Target, a YbgA family protein from Streptococcus: MTNHHLKKAQKEWAYHKYWVMGHSQYHYNQIRLLFKGNEWDTDKDDLFWSYIEDAKTLEPTKETLTTAFQHMWGYFKKEATSNEKVAYKTYIENAFFYQKELAQLIKELAVKYQKDYLFNSKFFDEGF

Starting design, a 65-residue minibinder: MKKKKPSNFTKKDLKEIAKILSKMEYYRYEYGSEKGILDQIESTLEDGDYDYLQEFVEAAESLLQ

Computed backbone of the complex, before any changes:
């Protein structure tokens, strides 16, 4: 495998990362391990897509959504206004119950603070 | 990079990690810049999410090999 196959795979992972995290911490970890060593081959590519398909069969939980939203919040924590922080803090108390409100808040913040790669990721593009 | 418990990382440690990771296209793509990476790492430490912080550390260590 050449360097451009690794770069393509890395962009694909960035697209899927938070969606996978919201479905399965296990599969998030397995995919992360595929990228260790900075090399990509057809076996890793097959495993990557297999893990994506496995994650698709698992429903989001309070725990996985909390983890995913907390990690996405990191993009905004230093720039967010007091009102935005209060809204986040309210919703993250129960990420499963407030999942639609959290998703809308993070989506709006991604537009406001120009985090295009987050806004365009699978989590928001296709839904979680 | 120095090996230590994630809870003992200093601001200097976090800056070093962000600098190393900024050499990877993936981290620049995901977080925008060295500063974006640093902001994420600092937020992770503040939240006490040491498992997630360790992911950044391991990625940086892998790049140094």
């Amino acid at each position: 495998m050449t360097n451009h196959h690794l770069k393509k795979a890395q962009k694909e992972w960035a697209y899927h990362k938070y969606w996978v995290m919201g479905h399965s911490q296990y599969h998030y970890n397995q995919i992360r391990l595929l990228f260790k060593g900075n090399e990509w081959d057809t076996d890793k590519d097959d495993l990557f897509w297999s893990y994506i398909e496995d994650a698709k069969t698992l429903e989001p939980t309070k725990e996985t959504l909390t983890t995913a939203f907390q990690h996405m919040w990191g993009y905004f924590k230093k720039e967010a206004t007091s009102n935005e922080k209060v809204a986040y803090k309210t919703y993250i108390e129960n990420a499963f119950f407030y999942q639609k409100e959290l998703a809308q808040l993070i989506k709006e913040l991604a537009v406001k603070y120009q985090k295009d790669y987050l806004f365009n990721s699978k989590f928001f593009d296709e839904g979680f | 990079m120095k090996k230590k418990k994630p809870s003992n990382f200093t601001k200097k440690d976090l800056k070093e990690i962000a600098k190393i990771l900024s050499k990877m296209e993936y981290y620049r793509y995901e977080y925008g810049s060295e500063k974006g990476i640093l902001d994420q790492i600092e937020s992770t430490l503040e939240d006490g999410d040491y498992d997630y912080l360790q992911e950044f550390v391991e990625a940086a260590e892998s790049l140094l090999q």

The site on the target was mostly helical and rich in basic residues, including K7, K11, K17, R32, K77 and K78. Among them lay Q10, A14 and the rings of W13, Y28, F35, H71 and Y75. All structures and outcomes described here were predicted by computation, and none was checked by experiment. Below, residues belong to the binder unless marked as the target's.

Round 1 made the mutation Y26→L in helix 2. The starting design could not be placed reliably on the target, so the tyrosine had no assignable contacts. Predicted affinity increased greatly, and this variant became the running best. L26 rested against target Q10, W13 and A14, suggesting that a medium-sized hydrophobic side chain fitted this patch better than a bulky phenol.

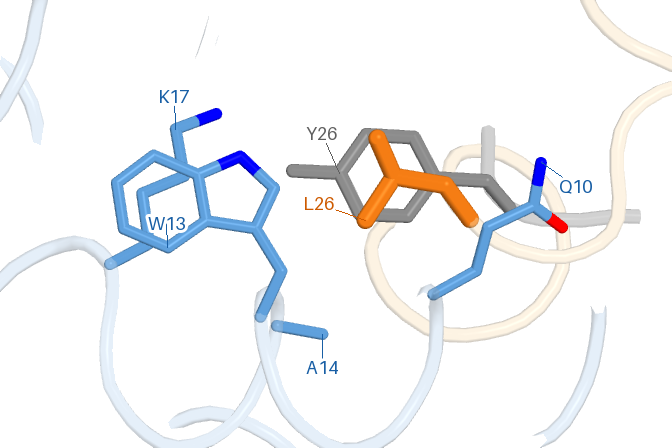
Y26→L near target Q10, W13 and A14, with the old side chain in gray, the new one in orange and target residues in blue. Only one of the repeated predictions is pictured each time, with dashes for its possible hydrogen bonds; some don't hold up in repeat predictions, and the text doesn't count them.

Round 2 combined Y27→F in helix 2 with Y52→L in helix 4. Y27 had no lasting target contact, while Y52 hydrogen-bonded to target K17 and lay against target H71. The variant was expected to be a much weaker binder than the running best. It had no dependable binding geometry. Leucine could not have kept that hydrogen bond, a plausible cause, although the two mutations were not separated.

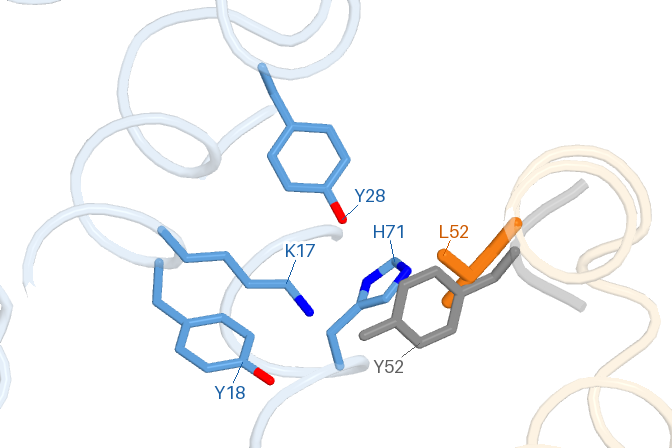
Y52→L beside target K17, Y18, Y28 and H71.

Round 3 paired L26→S with E55→R in helix 4. L26 covered target Q10, W13 and A14, and E55 had a hydrogen bond to target Y28 and a salt bridge to target R32. Predicted affinity decreased sharply, and the complex could not be modelled with confidence. Losing hydrophobic surface, placing a positive charge beside target R32, or both could have been responsible.

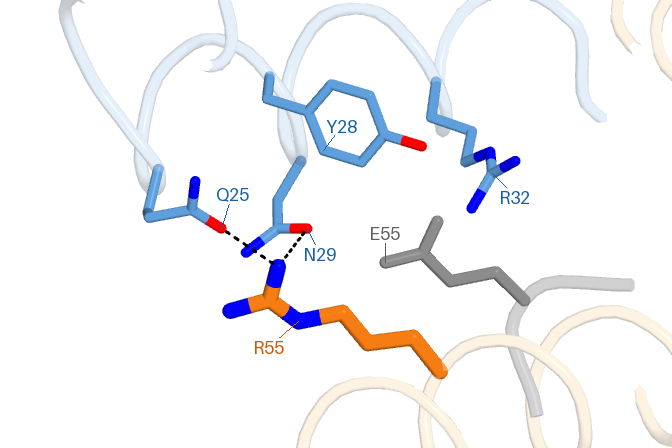
E55→R beside target Y28, N29 and R32.

Round 4 introduced E30→T in helix 2 and D51→K in helix 4. E30 touched target A14, formed a salt bridge with target K17 and hydrogen-bonded to target Y117, whereas D51 had no regular partner. Predicted affinity increased, and both mutations joined the running best. T30 made a backbone hydrogen bond with target Y75, and K51 stayed unengaged. In helix 3, Q40, E42 and E46 gained contacts with target H71, K78 and K77, respectively. Better seating of that helix may have helped, but neither mutation could be credited alone.

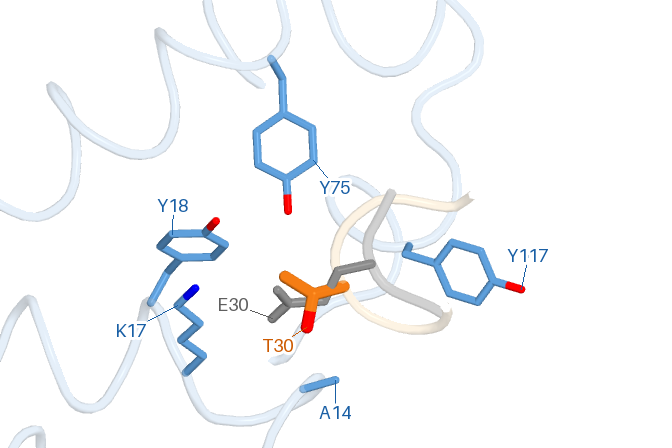
E30→T among target A14, K17, Y75 and Y117.

Round 5 tested S62→E in helix 4, where the serine lay against target K36. The result was expected to be a weaker binder. E62 kept that contact and added a hydrogen bond to the backbone of target G37, but L63 lost its packing with target N38, as did E42 with target K78. Those losses perhaps outweighed the new bond.

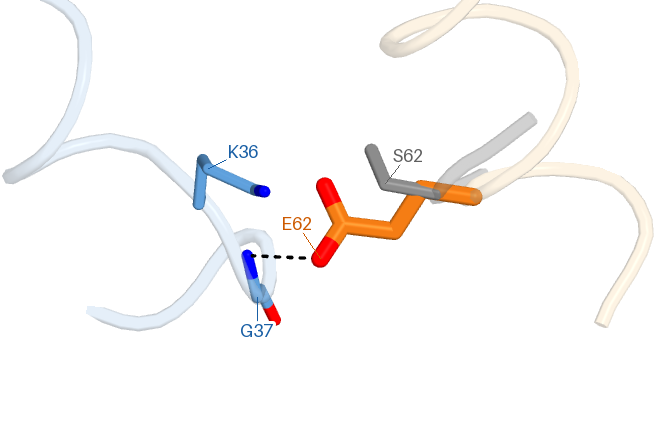
S62→E next to target K36 and G37.

Round 6 made Y52→Q on its own, replacing the ring that linked target K17 and H71. Predicted affinity decreased steeply. Q52 still met target H71 but made no hydrogen bond to target K17. Polarity alone seemed insufficient here, probably because glutamine lacked the reach and rigidity of tyrosine.

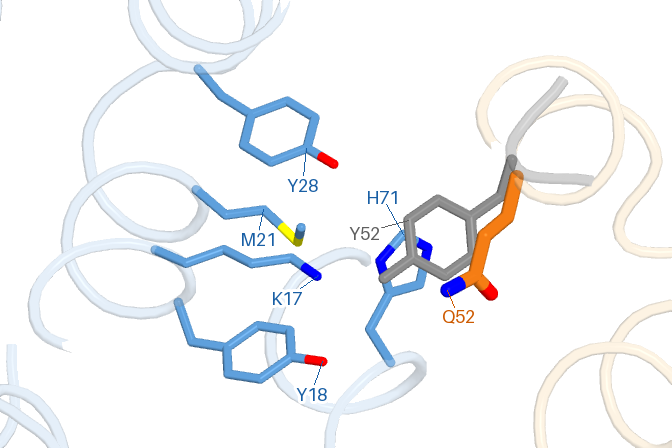
Y52→Q with target K17, Y18, M21 and H71.

Round 7 combined E46→N in helix 3, D49→N in the following loop and Y52→A. E46 had paired with target K77, D49 had hydrogen-bonded to target H71, and Y52 had contacted target K17 and H71. This design was expected to be a far weaker binder. N46 disengaged, N49 and A52 only grazed target H71, and E55 lost its salt bridge to target R32. Any of these losses could have contributed.

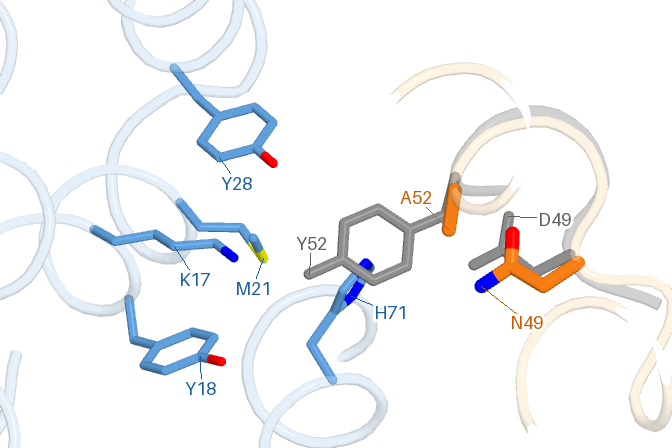
Y52→A and D49→N around target K17, Y28 and H71.

Round 8 tried Y29→M in helix 2, where the tyrosine leaned on target Q10 and K11. There was a large decrease in predicted affinity. Methionine touched the same two residues, so its own contacts did not explain the result. The backbone hydrogen bond between L26 and target Q10 disappeared, along with some helix 3 packing, hinting that the ring helped position the binder.

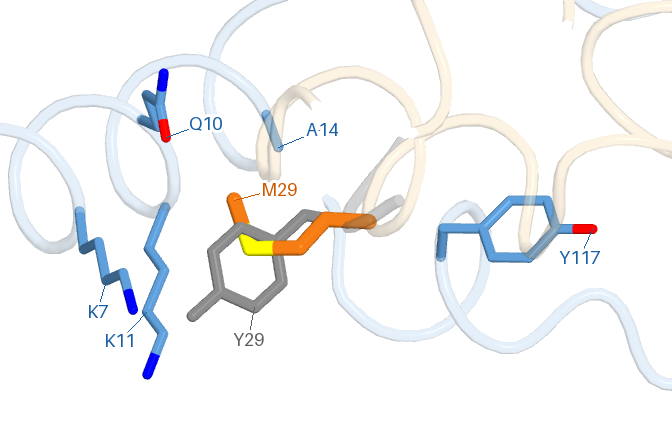
Y29→M near target K7, Q10 and K11.

Round 9 placed S43→Y in helix 3, at a serine that only brushed target G74 and K77. Predicted affinity decreased. The tyrosine pressed against target G74, K77 and K78, but D39 and E42 lost packing with target K78, and Q40 lost its hydrogen bond to target H71. The large ring apparently gained contacts at its neighbours' expense.

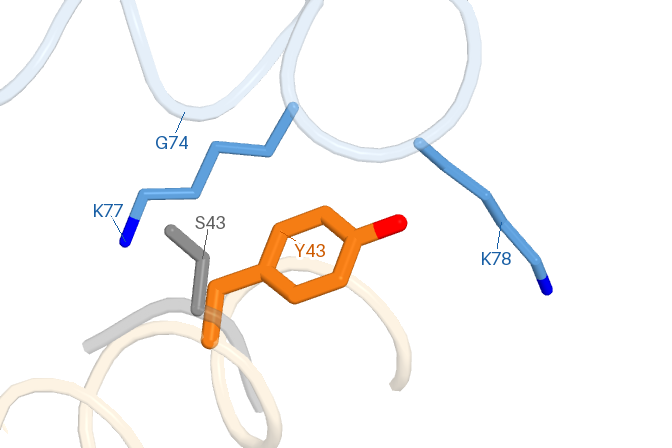
S43→Y beside target G74, K77 and K78.

Round 10 joined M24→S, in the loop before helix 2, with the reversion T30→E. M24 sat against target Q10 and F35, and T30 had its backbone bond with target Y75. Predicted affinity was essentially unchanged, and the running best was retained. E30 regained target A14, K17 and Y117, while S24 made no lasting contact and L26 left target W13 and A14. The gains and losses may have cancelled.

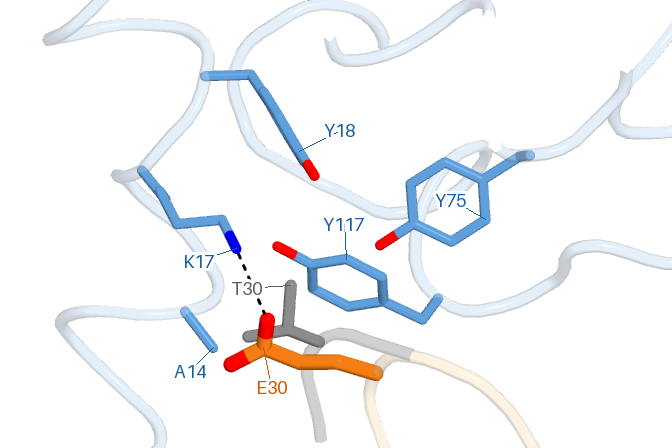
T30→E among target A14, K17, Y75 and Y117.

Round 11 brought together M24→T, D39→Y and E42→K. M24 touched target Q10 and F35, and both helix 3 acids formed salt bridges with target K78. The variant was expected to be a much weaker binder. T24 scarcely reached target Q10, Y39 hydrogen-bonded to the backbone of target G74 and K78, and K42 found no partner. Removing both negative charges beside that lysine was a likely cost, though it was not tested separately.

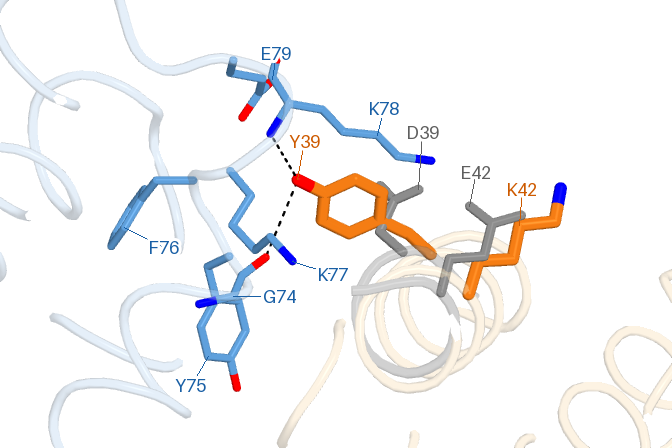
D39→Y and E42→K near target G74, K77, K78 and E79.

Round 12 made L26→A and D39→G, trimming the leucine on target Q10, W13 and A14 and the aspartate paired with target K78. Predicted affinity decreased greatly, and no reliable placement emerged. Alanine may have been too small for the patch, while glycine removed a charge and could have loosened helix 3.

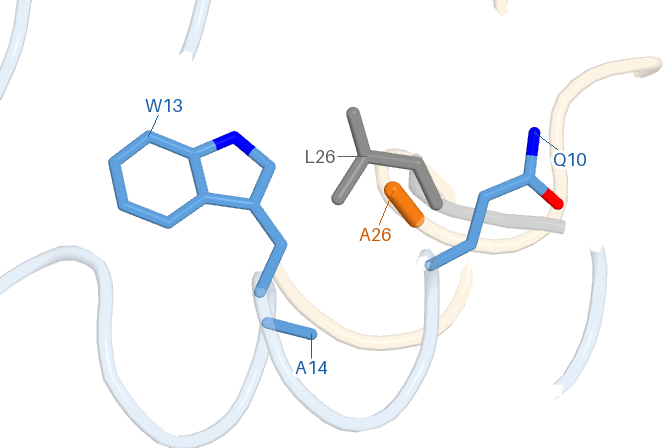
L26→A beside target Q10, W13 and A14.

Round 13 coupled D39→Q with Y52→A, changing one partner of target K78 and the ring that met target K17 and H71. A far weaker binder was predicted. Q39 kept only a marginal contact with target K78, as did A52 with target H71. This agreed with the other replacements of Y52, although the lost salt bridge may also have mattered.

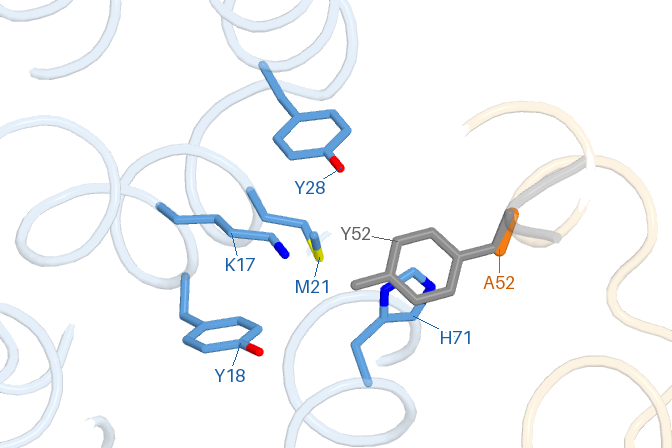
Y52→A with target K17, Y18, Y28 and H71.

Round 14 repeated M24→S and T30→E and added T44→A in helix 3. M24 contacted target Q10 and F35, T30 bonded with target Y75, and T44 had no consistent target contact. The design was expected to be a stronger binder and became the running best. E30 lay against target W13, A14 and K17 and formed a salt bridge with the lysine. E25 paired with target K7, and L26 shifted from target W13 to target F35. Comparison with round 10 pointed to T44→A as the difference, yet A44, like S24, stayed off the target. The effect was presumably indirect, perhaps through alanine's greater preference for helices.

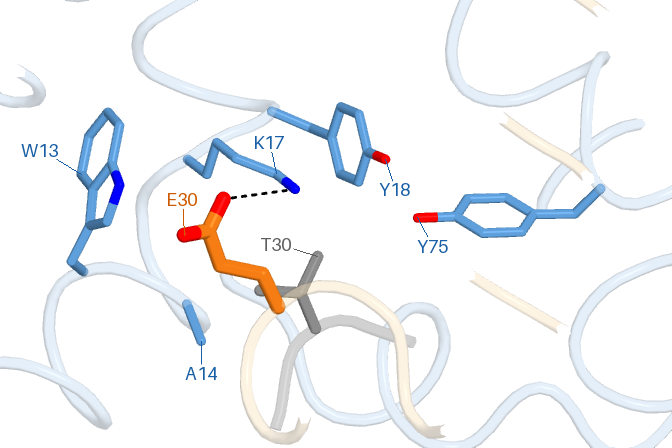
T30→E among target W13, A14, K17 and Y75.

Round 15 tested S24→L with E25→Y in helix 2. S24 had no partner, and E25 held the salt bridge to target K7. Predicted affinity decreased. L24 skimmed target N38, Y25 lay along target K7 and Q10, and Y29 lost touch with target K7. The added packing possibly failed to repay the lost charge pair.

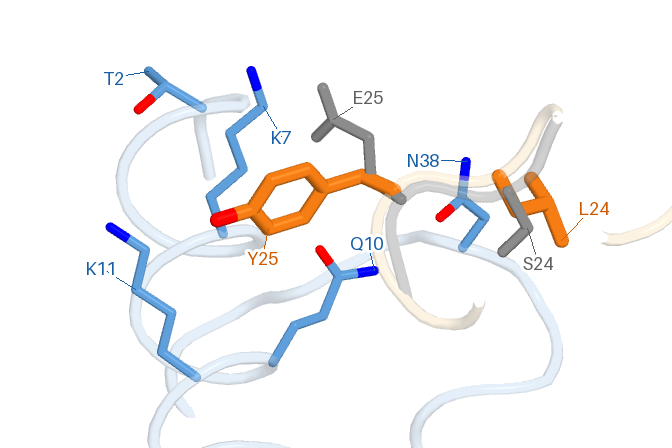
E25→Y and S24→L near target K7, Q10 and N38.

Round 16 made Q40→M in helix 3, where glutamine hydrogen-bonded to the backbone of target H71 and rested on target Y75. The variant was expected to be a weaker binder. M40 contacted target G74 and Y75 but could not donate that hydrogen bond, a probable cause. L26 and Y29 also lost packing contacts.

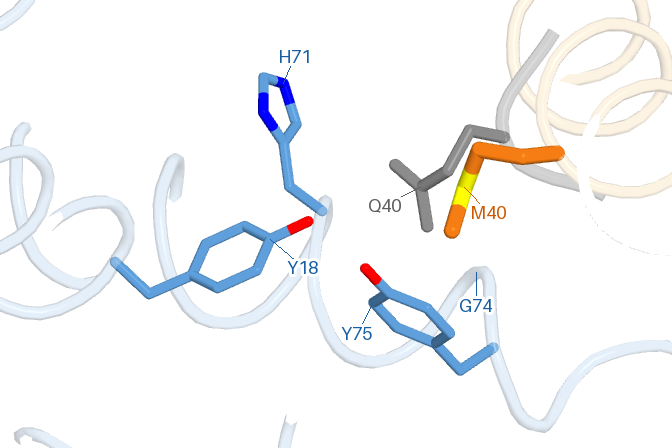
Q40→M beside target H71, G74 and Y75.

The best design overall came from round 14 and was expected to be a much stronger binder than the start. It carried M24→S, Y26→L, T44→A and D51→K, with position 30 back at glutamate.

Final design: MKKKKPSNFTKKDLKEIAKILSKSELYRYEYGSEKGILDQIESALEDGDYKYLQEFVEAAESLLQ

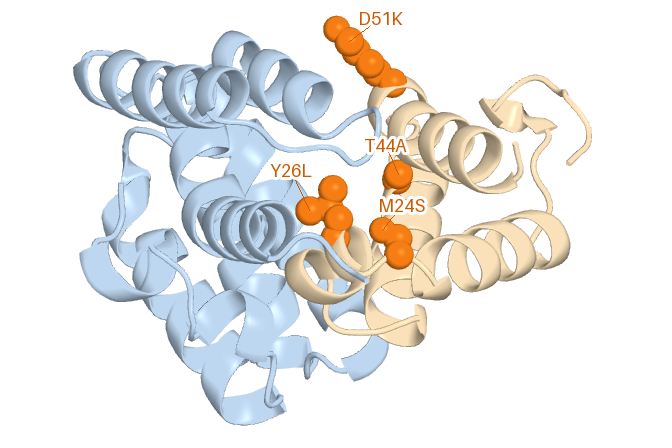
The whole final complex, with the target in pale blue, the binder in pale orange and side chains that differ from the start as orange spheres.

For this target, the predictions favored a few well-fitted hydrophobic and aromatic side chains surrounded by acids. The clearest preferences were leucine at 26, finally against target Q10 and F35, tyrosine at 29 along target K7, Q10 and K11, and tyrosine at 52 on target H71. Glutamine at 40 supplied a hydrogen bond, and a small serine suited 43. In the final model, E25, E30, E42, D47 and E55 paired with target K7, K17, K78, K77 and R32, respectively, while Y31 and D49 hydrogen-bonded to target K17 and H71. These contacts were not tested singly, and position 30 also tolerated threonine. Alanine was favored at 44 despite making no contact.

The predictions argued against replacing Y29 or Y52, adding bulk at 43, or putting methionine at 40 or glutamate at 62. Less directly, they disfavored shrinking L26 and removing or reversing the acids facing target K7, R32, K77 and K78. New contacts at one position did not ensure higher predicted affinity when others were lost elsewhere.